# Side-chain swaps in a minibinder against PH domain-containing family F member 2

Target, pleckstrin homology domain-containing family F member 2 from Pancrustacea: MVDQLVNTDIDKKRIAFVESCFGSAGLPLAVKGRVLVGEGILTKACRKKPKPRQFFLFDDIVVYGNILINKKKYNKQRVIPLEEVKLQSLEDDGQFRNGWLICTRGKSFAVYAATAKEKDDWMSHIQRCIDDLLSSSGKKTI

Starting binder, 69 residues: MSVDEYKMEAIEELFKTGATKISFFWEKAPGGSIVKIFVFAKDQEKVKDLKEEVEKKMNEMLKEEYLNQ

In silico complex, binder last:
Amino acid sequence: MVDQLVNTDIDKKRIAFVESCFGSAGLPLAVKGRVLVGEGILTKACRKKPKPRQFFLFDDIVVYGNILINKKKYNKQRVIPLEEVKLQSLEDDGQFRNGWLICTRGKSFAVYAATAKEKDDWMSHIQRCIDDLLSSSGKKTI
Amino acid sequence: MSVDEYKMEAIEELFKTGATKISFFWEKAPGGSIVKIFVFAKDQEKVKDLKEEVEKKMNEMLKEEYLNQ
Repeated sequence: MVDQLVNTDIDKKRIAFVESCFGSAGLPLAVKGRVLVGEGILTKACRKKPKPRQFFLFDDIVVYGNILINKKKYNKQRVIPLEEVKLQSLEDDGQFRNGWLICTRGKSFAVYAATAKEKDDWMSHIQRCIDDLLSSSGKKTI
Repeated sequence: MSVDEYKMEAIEELFKTGATKISFFWEKAPGGSIVKIFVFAKDQEKVKDLKEEVEKKMNEMLKEEYLNQ
């Protein structure tokens, strides 16, 4: 038997820490089998000007929020199921560089990384999660 | 000490050294996972060595945690 129950416990503890950063106002994030894949700050396009937001990539959802205390406390939690997400790279345009669209069923928004390499790594990890999710559910991204 | 406890200590040291933001990615690999770290600073040379040390240490700890299962 190759299953790693310890991997599940490690993932649970990692996700519980993310939950604690959102406090009692945040939604539960720990579900069986969920894995934290990435975390970091991205600049998110907003109505008036781009703003930093903390992003957490899980294997099935993207979560982001406003930063109250970097790496410790966030609020205004938003959760986006990855099965609804498509990615589109954006060309650099003046000060808006290293960006991509996160396209959802409801609405889409641009995010920007600090370097091209960070953009490529974010997009690659998000796309791999989407592909794996849809492959395991039998859905196609066509 | 768990890799996640070490991560929190390393984040504090990186910010003290000049980091302005830090990103982490965990990737599945045979027998466990690996981590990639992105560290940003006004002066990248100040954080370069510490970032490499942290990434290496976290990957060593991830390997050991899975091997000790």

The target site centred on a strand running from Val37 to Thr43. On one side lay a helix bearing Arg14 and Phe17 and a loop bearing Lys71 and Lys72. On the other lay Ala114, Thr115 and a helix spanning Lys117 to Arg128. The binder paired its first strand with the target strand, with its first helix and second strand covering the flanks.

All structures and binding outcomes described here were computed, and none was measured. Each variant was built on and compared with the current lead, initially the starting binder. Swaps always refer to binder residues.

## 1. Val3Ala and Glu27Met

Taken together, Val3Ala and Glu27Met appeared to strongly disfavor predicted binding. The variant could not be placed reliably on the target. Val3, in the first helix, had only grazed target Arg14, whereas Glu27, in the first strand, had rested against target His125 and hydrogen-bonded to it. Methionine is a poor hydrogen-bond partner, which may have mattered, but the swaps were not separated.

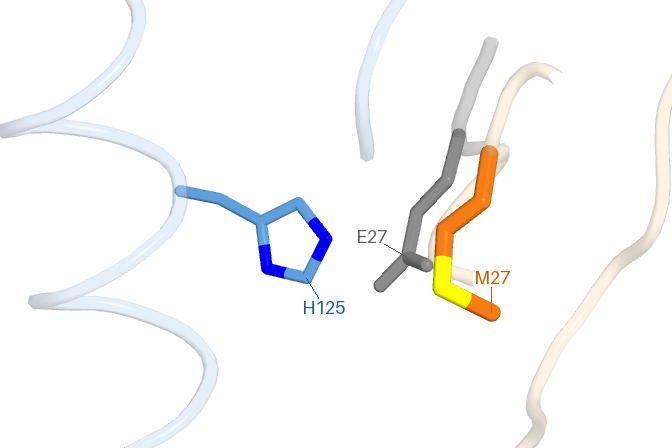
Glu27Met beside target His125, with the old side chain in gray, the new one in orange and target residues in blue. Throughout, dashed lines are the polar contacts of just the one model drawn; the text counts only contacts that most of the models share.

## 2. Phe40Tyr

The computed verdict on Phe40Tyr was essentially unchanged binding. Both rings lay against target Ala114, Thr115 and Glu118 from the second strand, and the added hydroxyl found no hydrogen-bond partner on the target. The binder's Gln69 lost its contact with target Val6, and Phe40 was kept.

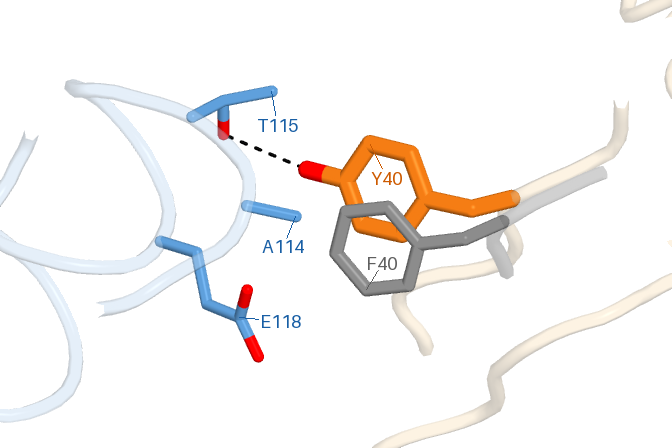
Phe40Tyr with target Ala114, Thr115 and Glu118.

## 3. Phe38Tyr

Given Phe38Tyr, the binder was expected to bind the target better. This second-strand ring still leaned on target Lys117 and Asp121, and now also hydrogen-bonded to Asp121. A hydroxyl donor suits a neighboring carboxylate, which plausibly explained the gain. Elsewhere, binder Glu65 gained a salt bridge to target Arg14, while binder Lys21 lost one to Glu118. This variant became the current lead.

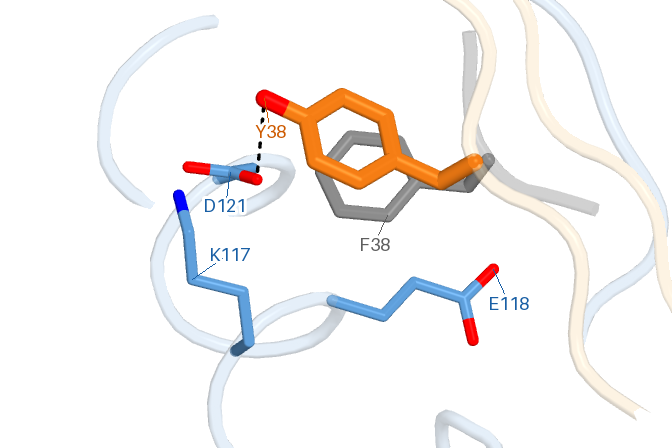
Phe38Tyr with target Lys117, Glu118 and Asp121.

## 4. Met8Glu

Here Met8Glu kept predicted binding about steady. Met8, in the first helix, had touched target Phe17 and Lys72, whereas glutamate only brushed Phe17. Binder Glu65 lost its contacts with target Ile10 and Arg14, but a new salt bridge from binder Lys36 to target Asp121 may have compensated. Methionine thus seemed dispensable, though it stayed in the current lead.

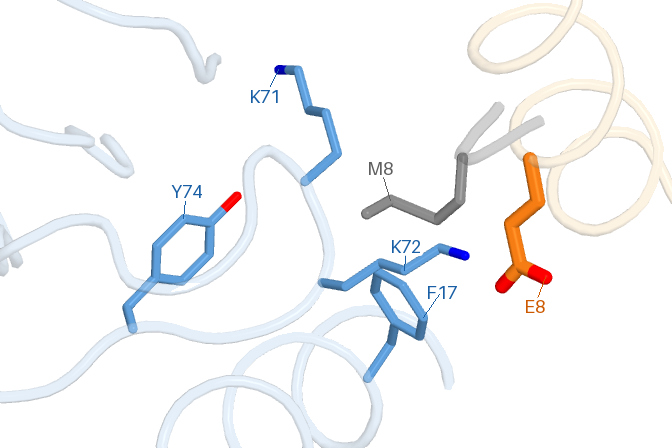
Met8Glu with target Phe17, Lys71, Lys72 and Tyr74.

## 5. Lys7Asn

For the binder carrying Lys7Asn, modelled association was strongly disfavored relative to the current lead. Lys7 had reached from the first helix to form a salt bridge with target Glu39. The shorter, neutral asparagine made no lasting contact, and salt bridges from binder Glu12 to target Lys72 and from binder Glu65 to target Arg14 also disappeared. Length and positive charge probably both counted here.

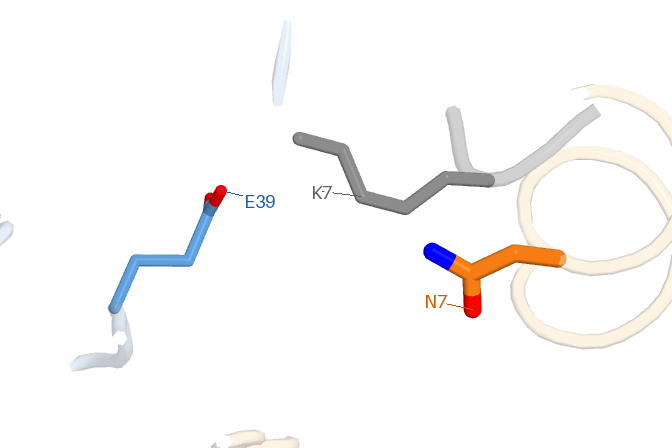
Lys7Asn near target Glu39.

## 6. Asp4Tyr and Glu9Gln

As a pair, Asp4Tyr and Glu9Gln appeared to disfavor binding in the prediction. Asp4, in the first helix, had formed a salt bridge with target Arg14 and touched Phe17. Tyrosine spread across target Arg14, Phe17, Leu36 and Glu39 and hydrogen-bonded to Glu39, but gave up the charge pair. Position 9, in the same helix, had no persistent target contact in either form. Broader contact may not have repaid the lost salt bridge, although Glu9Gln could have contributed.

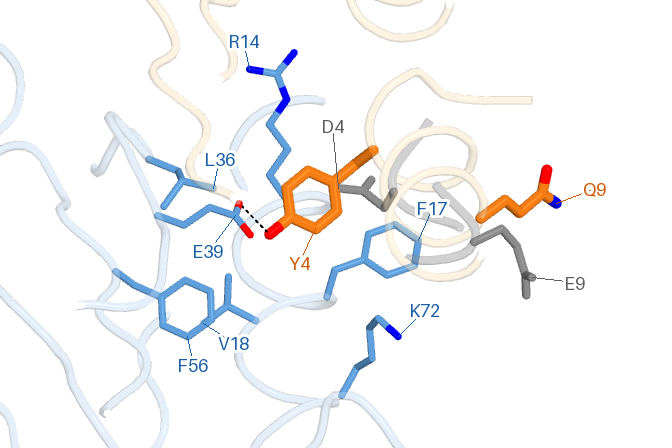
Asp4Tyr and Glu9Gln, with target residues including Arg14, Phe17, Leu36 and Glu39.

## 7. Lys28Arg

The predicted verdict on Lys28Arg was improved binding. Both side chains formed a salt bridge from the first strand to target Asp11, so the contacts alone did not explain the difference. Arginine's flat guanidinium group may have engaged the carboxylate with better geometry. Arg28 joined Tyr38 in the current lead.

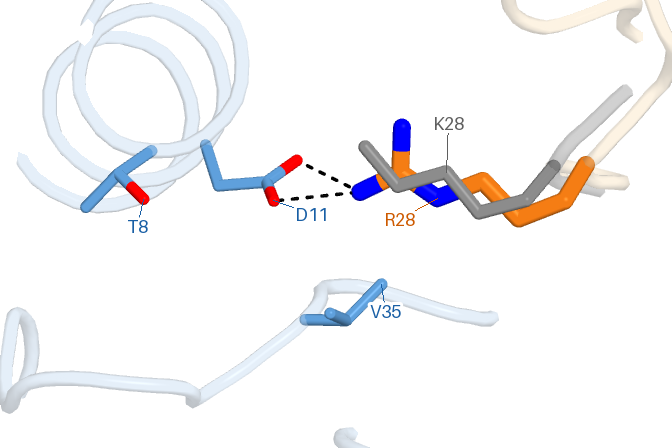
Lys28Arg with target Thr8, Asp11 and Val35.

## 8. Glu12Ala and Ser23Arg

With Glu12Ala and Ser23Arg, the binder was expected to bind far worse. No dependable complex emerged. Glu12, in the first helix, had formed a salt bridge with target Lys72, and Ser23, in the first strand, had hydrogen-bonded to target Glu118. Alanine removed a charge pair, and arginine may have been too bulky for the serine's place, but neither effect was isolated.

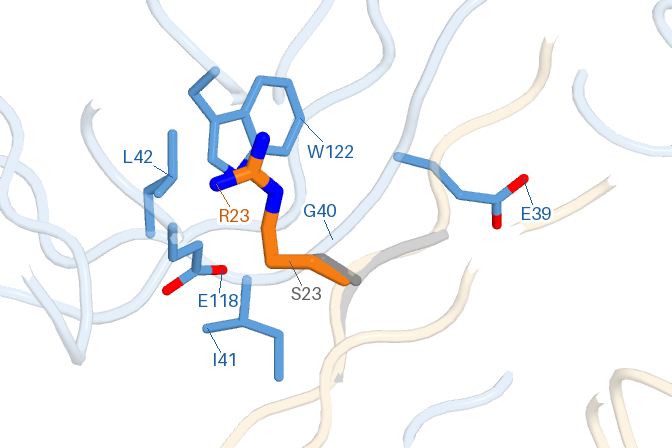
Ser23Arg laid onto the current lead's pose, with target residues including Gly40, Glu118 and Trp122.

## 9. Phe24Gln

Here Phe24Gln sharply lowered predicted binding. This first-strand position kept its backbone hydrogen bond with target Glu39, but lost the ring's contact with that residue. Binder Asp4, Lys7 and Met8 also lost contacts with target Phe17, Glu39 and Lys72, respectively, despite some gains along the strand. The ring may therefore have helped to position the first helix.

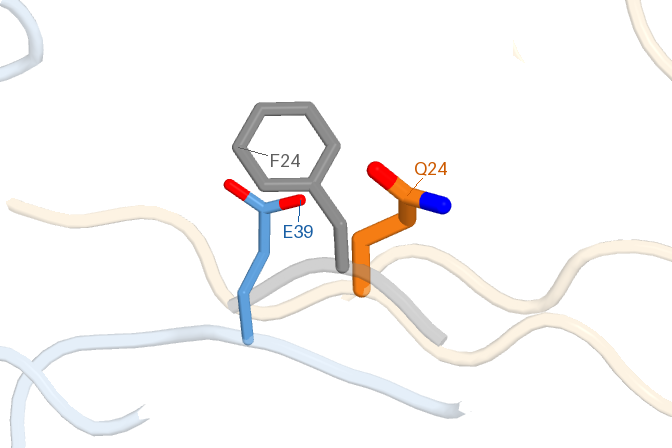
Phe24Gln beside target Glu39.

## 10. Glu5Trp

With Glu5Trp in the binder, computed association was heavily disfavored against the current lead. The variant had no well-defined placement. Glu5, in the first helix, had made only a glancing contact with target Phe17, too little to explain the result. The large indole may have disturbed how the helix sat.

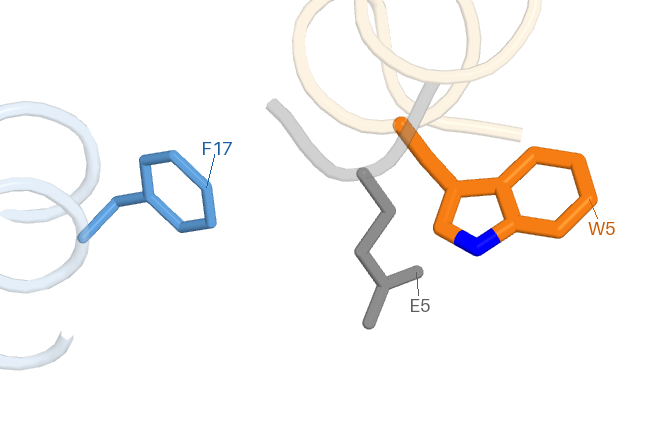
Glu5Trp near target Phe17.

## 11. Asp4Lys

Taken on its own, Asp4Lys appeared to greatly disfavor modelled binding. The binding arrangement became uncertain. Aspartate had touched target Phe17 and paired with Arg14, so the charge reversal presumably replaced attraction with repulsion.

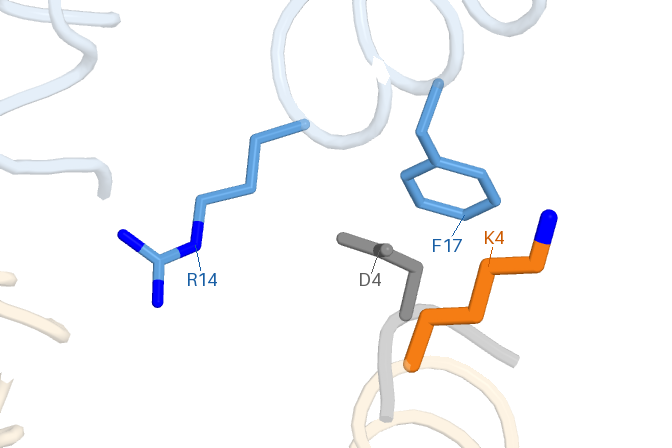
Asp4Lys with target Arg14 and Phe17.

## 12. Met8Trp and Phe25Leu

The computed verdict on Met8Trp with Phe25Leu was reduced binding. Tryptophan kept the contact with target Phe17 but not with Lys72. In the first strand, Phe25 had nestled against target Gly38, Asp121, Trp122 and His125, and leucine retained all but Gly38. Binder Asp4, Lys7 and Glu12 also lost contacts. Leucine may have filled this recess less well, though either swap could have been responsible.

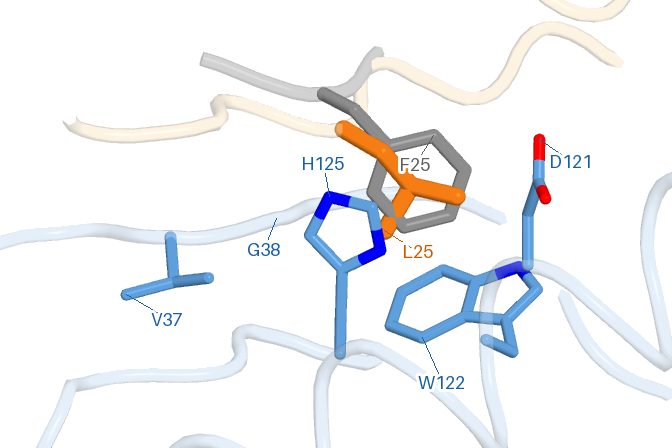
Phe25Leu with target Val37, Gly38, Asp121, Trp122 and His125.

## 13. Asp4Gln

Given Asp4Gln, the binder was predicted to bind much worse. Glutamine still touched target Phe17 but no longer engaged Arg14, and binder Glu65 lost its hold on target Ile10 and Arg14. Tyrosine, lysine and glutamine at position 4 all lacked the negative charge and all appeared in poorer variants, suggesting that the salt bridge mattered.

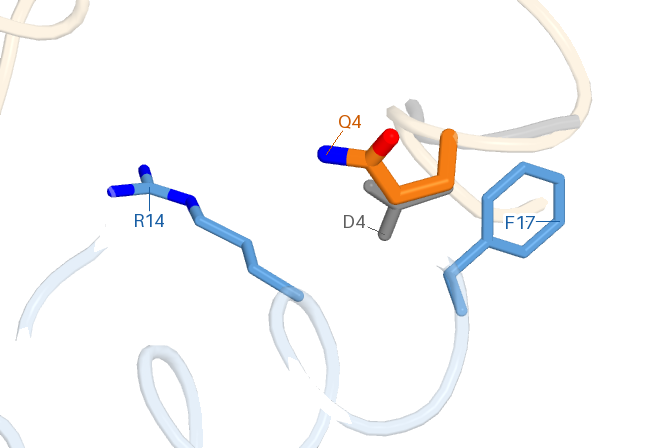
Asp4Gln with target Arg14 and Phe17.

## 14. Phe24Glu

Here Phe24Glu lowered computed binding by a large margin. Glutamate preserved the backbone bond and contact with target Glu39 and added a salt bridge to target Lys71, but it also set a negative charge beside Glu39. The same first-helix contacts vanished as with glutamine. Because that neutral swap also fared poorly, loss of the hydrophobic ring was a likelier shared cause than repulsion.

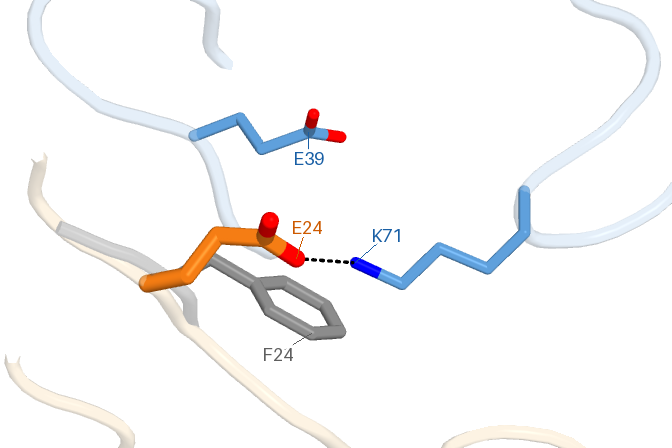
Phe24Glu with target Glu39 and Lys71.

## 15. Phe25Ile and Glu27Lys

For the binder carrying Phe25Ile and Glu27Lys, predicted association fell far below that of the current lead. No trustworthy complex was obtained. Branched isoleucine may have fitted poorly where the ring had met target Trp122 and His125. Lysine replaced the glutamate that hydrogen-bonded to His125 and brought positive charge near target Arg128. Their separate costs remained unknown.

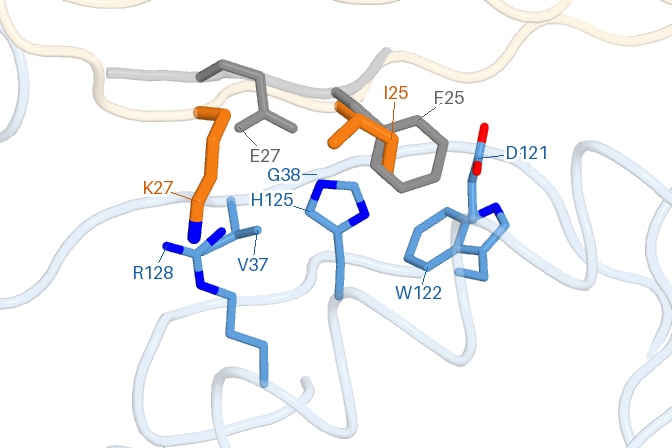
Phe25Ile and Glu27Lys, with target residues including Trp122, His125 and Arg128.

## 16. Phe15Pro and Phe40Leu

In combination, Phe15Pro and Phe40Leu appeared to strongly disfavor predicted binding. The binder's position could not be resolved. Phe15 had lain against target Lys71, and Phe40 against target Ala114, Thr115 and Glu118. Proline, lacking a backbone NH, may have distorted the first helix, while leucine offered less flat surface than a ring. Either could have caused the drop.

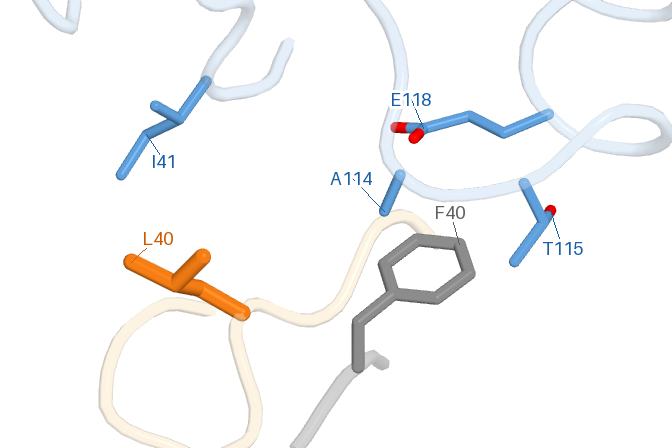
Phe40Leu laid onto the current lead's pose, with target Ile41, Ala114, Thr115 and Glu118.

## 17. Lys21Gln and Trp26Tyr

The modelled verdict on Lys21Gln with Trp26Tyr was improved binding. In the first strand, Lys21 had touched target Ile41 and hydrogen-bonded to Thr43, whereas glutamine rested on Ala114. Tyr26 kept tryptophan's contacts with target Leu36 and Val37, its backbone bond with Val37 and its hydrogen bond to Glu39, while exchanging Arg14 for Gly38.

Binder Arg28 also gained contact with target Val35, and binder Tyr38 with target Glu118. The smaller residues may have allowed closer seating, but neither could be credited alone. Both entered the current lead.

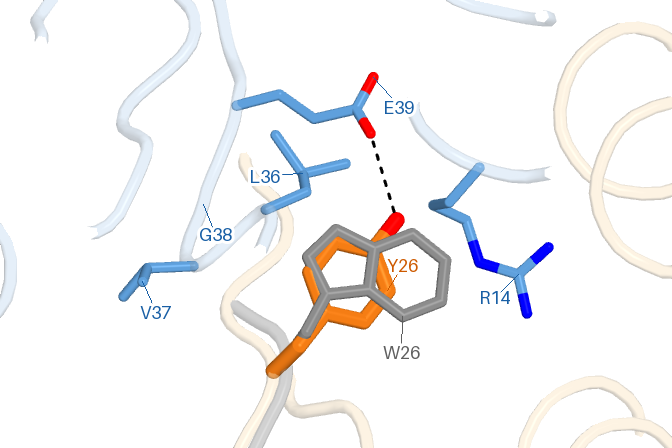
Trp26Tyr with target Arg14, Leu36, Val37, Gly38 and Glu39.

## 18. Tyr38Gln

With Tyr38Gln, the binder was expected to bind about as well as before. Glutamine no longer lay against target Glu118 and Asp121, but it still touched Lys117 and hydrogen-bonded to Asp121. Together with the earlier gain over phenylalanine, this suggested that the hydrogen bond mattered more than the ring. Tyr38 was retained.

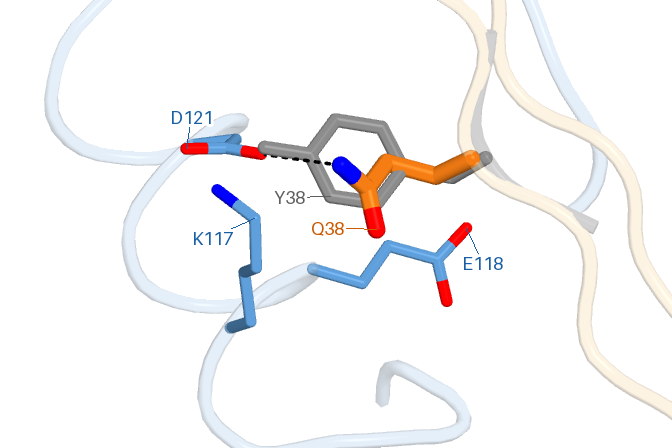
Tyr38Gln with target Lys117, Glu118 and Asp121.

## 19. Ser23Pro and Glu65Asp

Here Ser23Pro and Glu65Asp steeply lowered predicted binding. The variant settled into no convincing complex. Ser23 had hydrogen-bonded to target Glu118 and Trp122, and proline removed its hydroxyl and may have disrupted the strand. Glu65, in the second helix, had touched target Ile10 and paired with Arg14, a reach that aspartate might not match. The effects could not be separated.

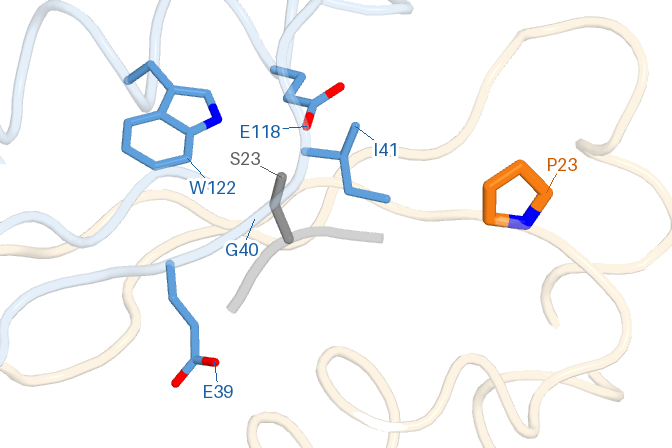
Ser23Pro laid onto the current lead's pose, with target residues including Gly40, Glu118 and Trp122.

## Final design

The best design came from variant 17 and carried Lys21Gln, Trp26Tyr, Lys28Arg and Phe38Tyr. Its predicted binding was far better than that of the starting binder, and its interface was modelled with confidence.

Final sequence: MSVDEYKMEAIEELFKTGATQISFFYERAPGGSIVKIYVFAKDQEKVKDLKEEVEKKMNEMLKEEYLNQ

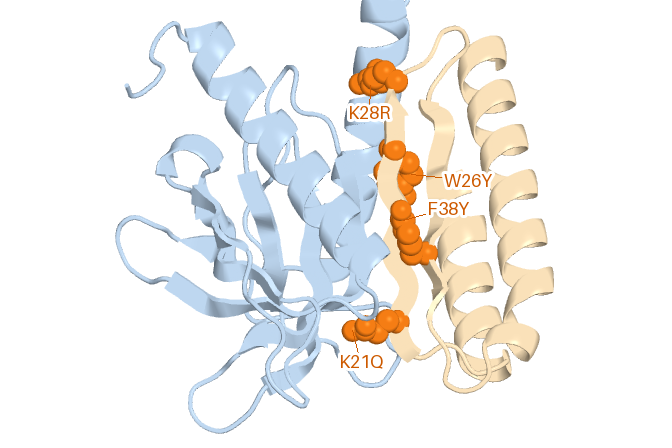
The final complex, with the target in pale blue, the binder in pale orange and side chains that differ from the start as orange spheres.

## What the predictions favored

The predictions favored a binder strand paired through positions 22, 24 and 26 with target Ile41, Glu39 and Val37. Position 24 preferred hydrophobic phenylalanine to polar side chains. Around this core, the clearest preferences were an acid at position 4 for target Arg14, a long basic residue at 7 for Glu39, arginine at 28 for Asp11, and a hydrogen-bond donor at 38 for Asp121.

Evidence from paired swaps was less direct. It supported Gln21 with Tyr26, a small hydroxyl residue at 23 for target Glu118 and Trp122, an aromatic ring at 25 against Trp122 and His125, and glutamate at 27 near His125 and Arg128. Position 40 accepted phenylalanine or tyrosine, and position 8 tolerated glutamate.

The predictions argued against removing the charges at positions 4 and 7, placing tryptophan at 5 and, less certainly, introducing proline into the interface helix or strand. Extra contacts did not reliably help when they came at the cost of a salt bridge or the ring at position 24.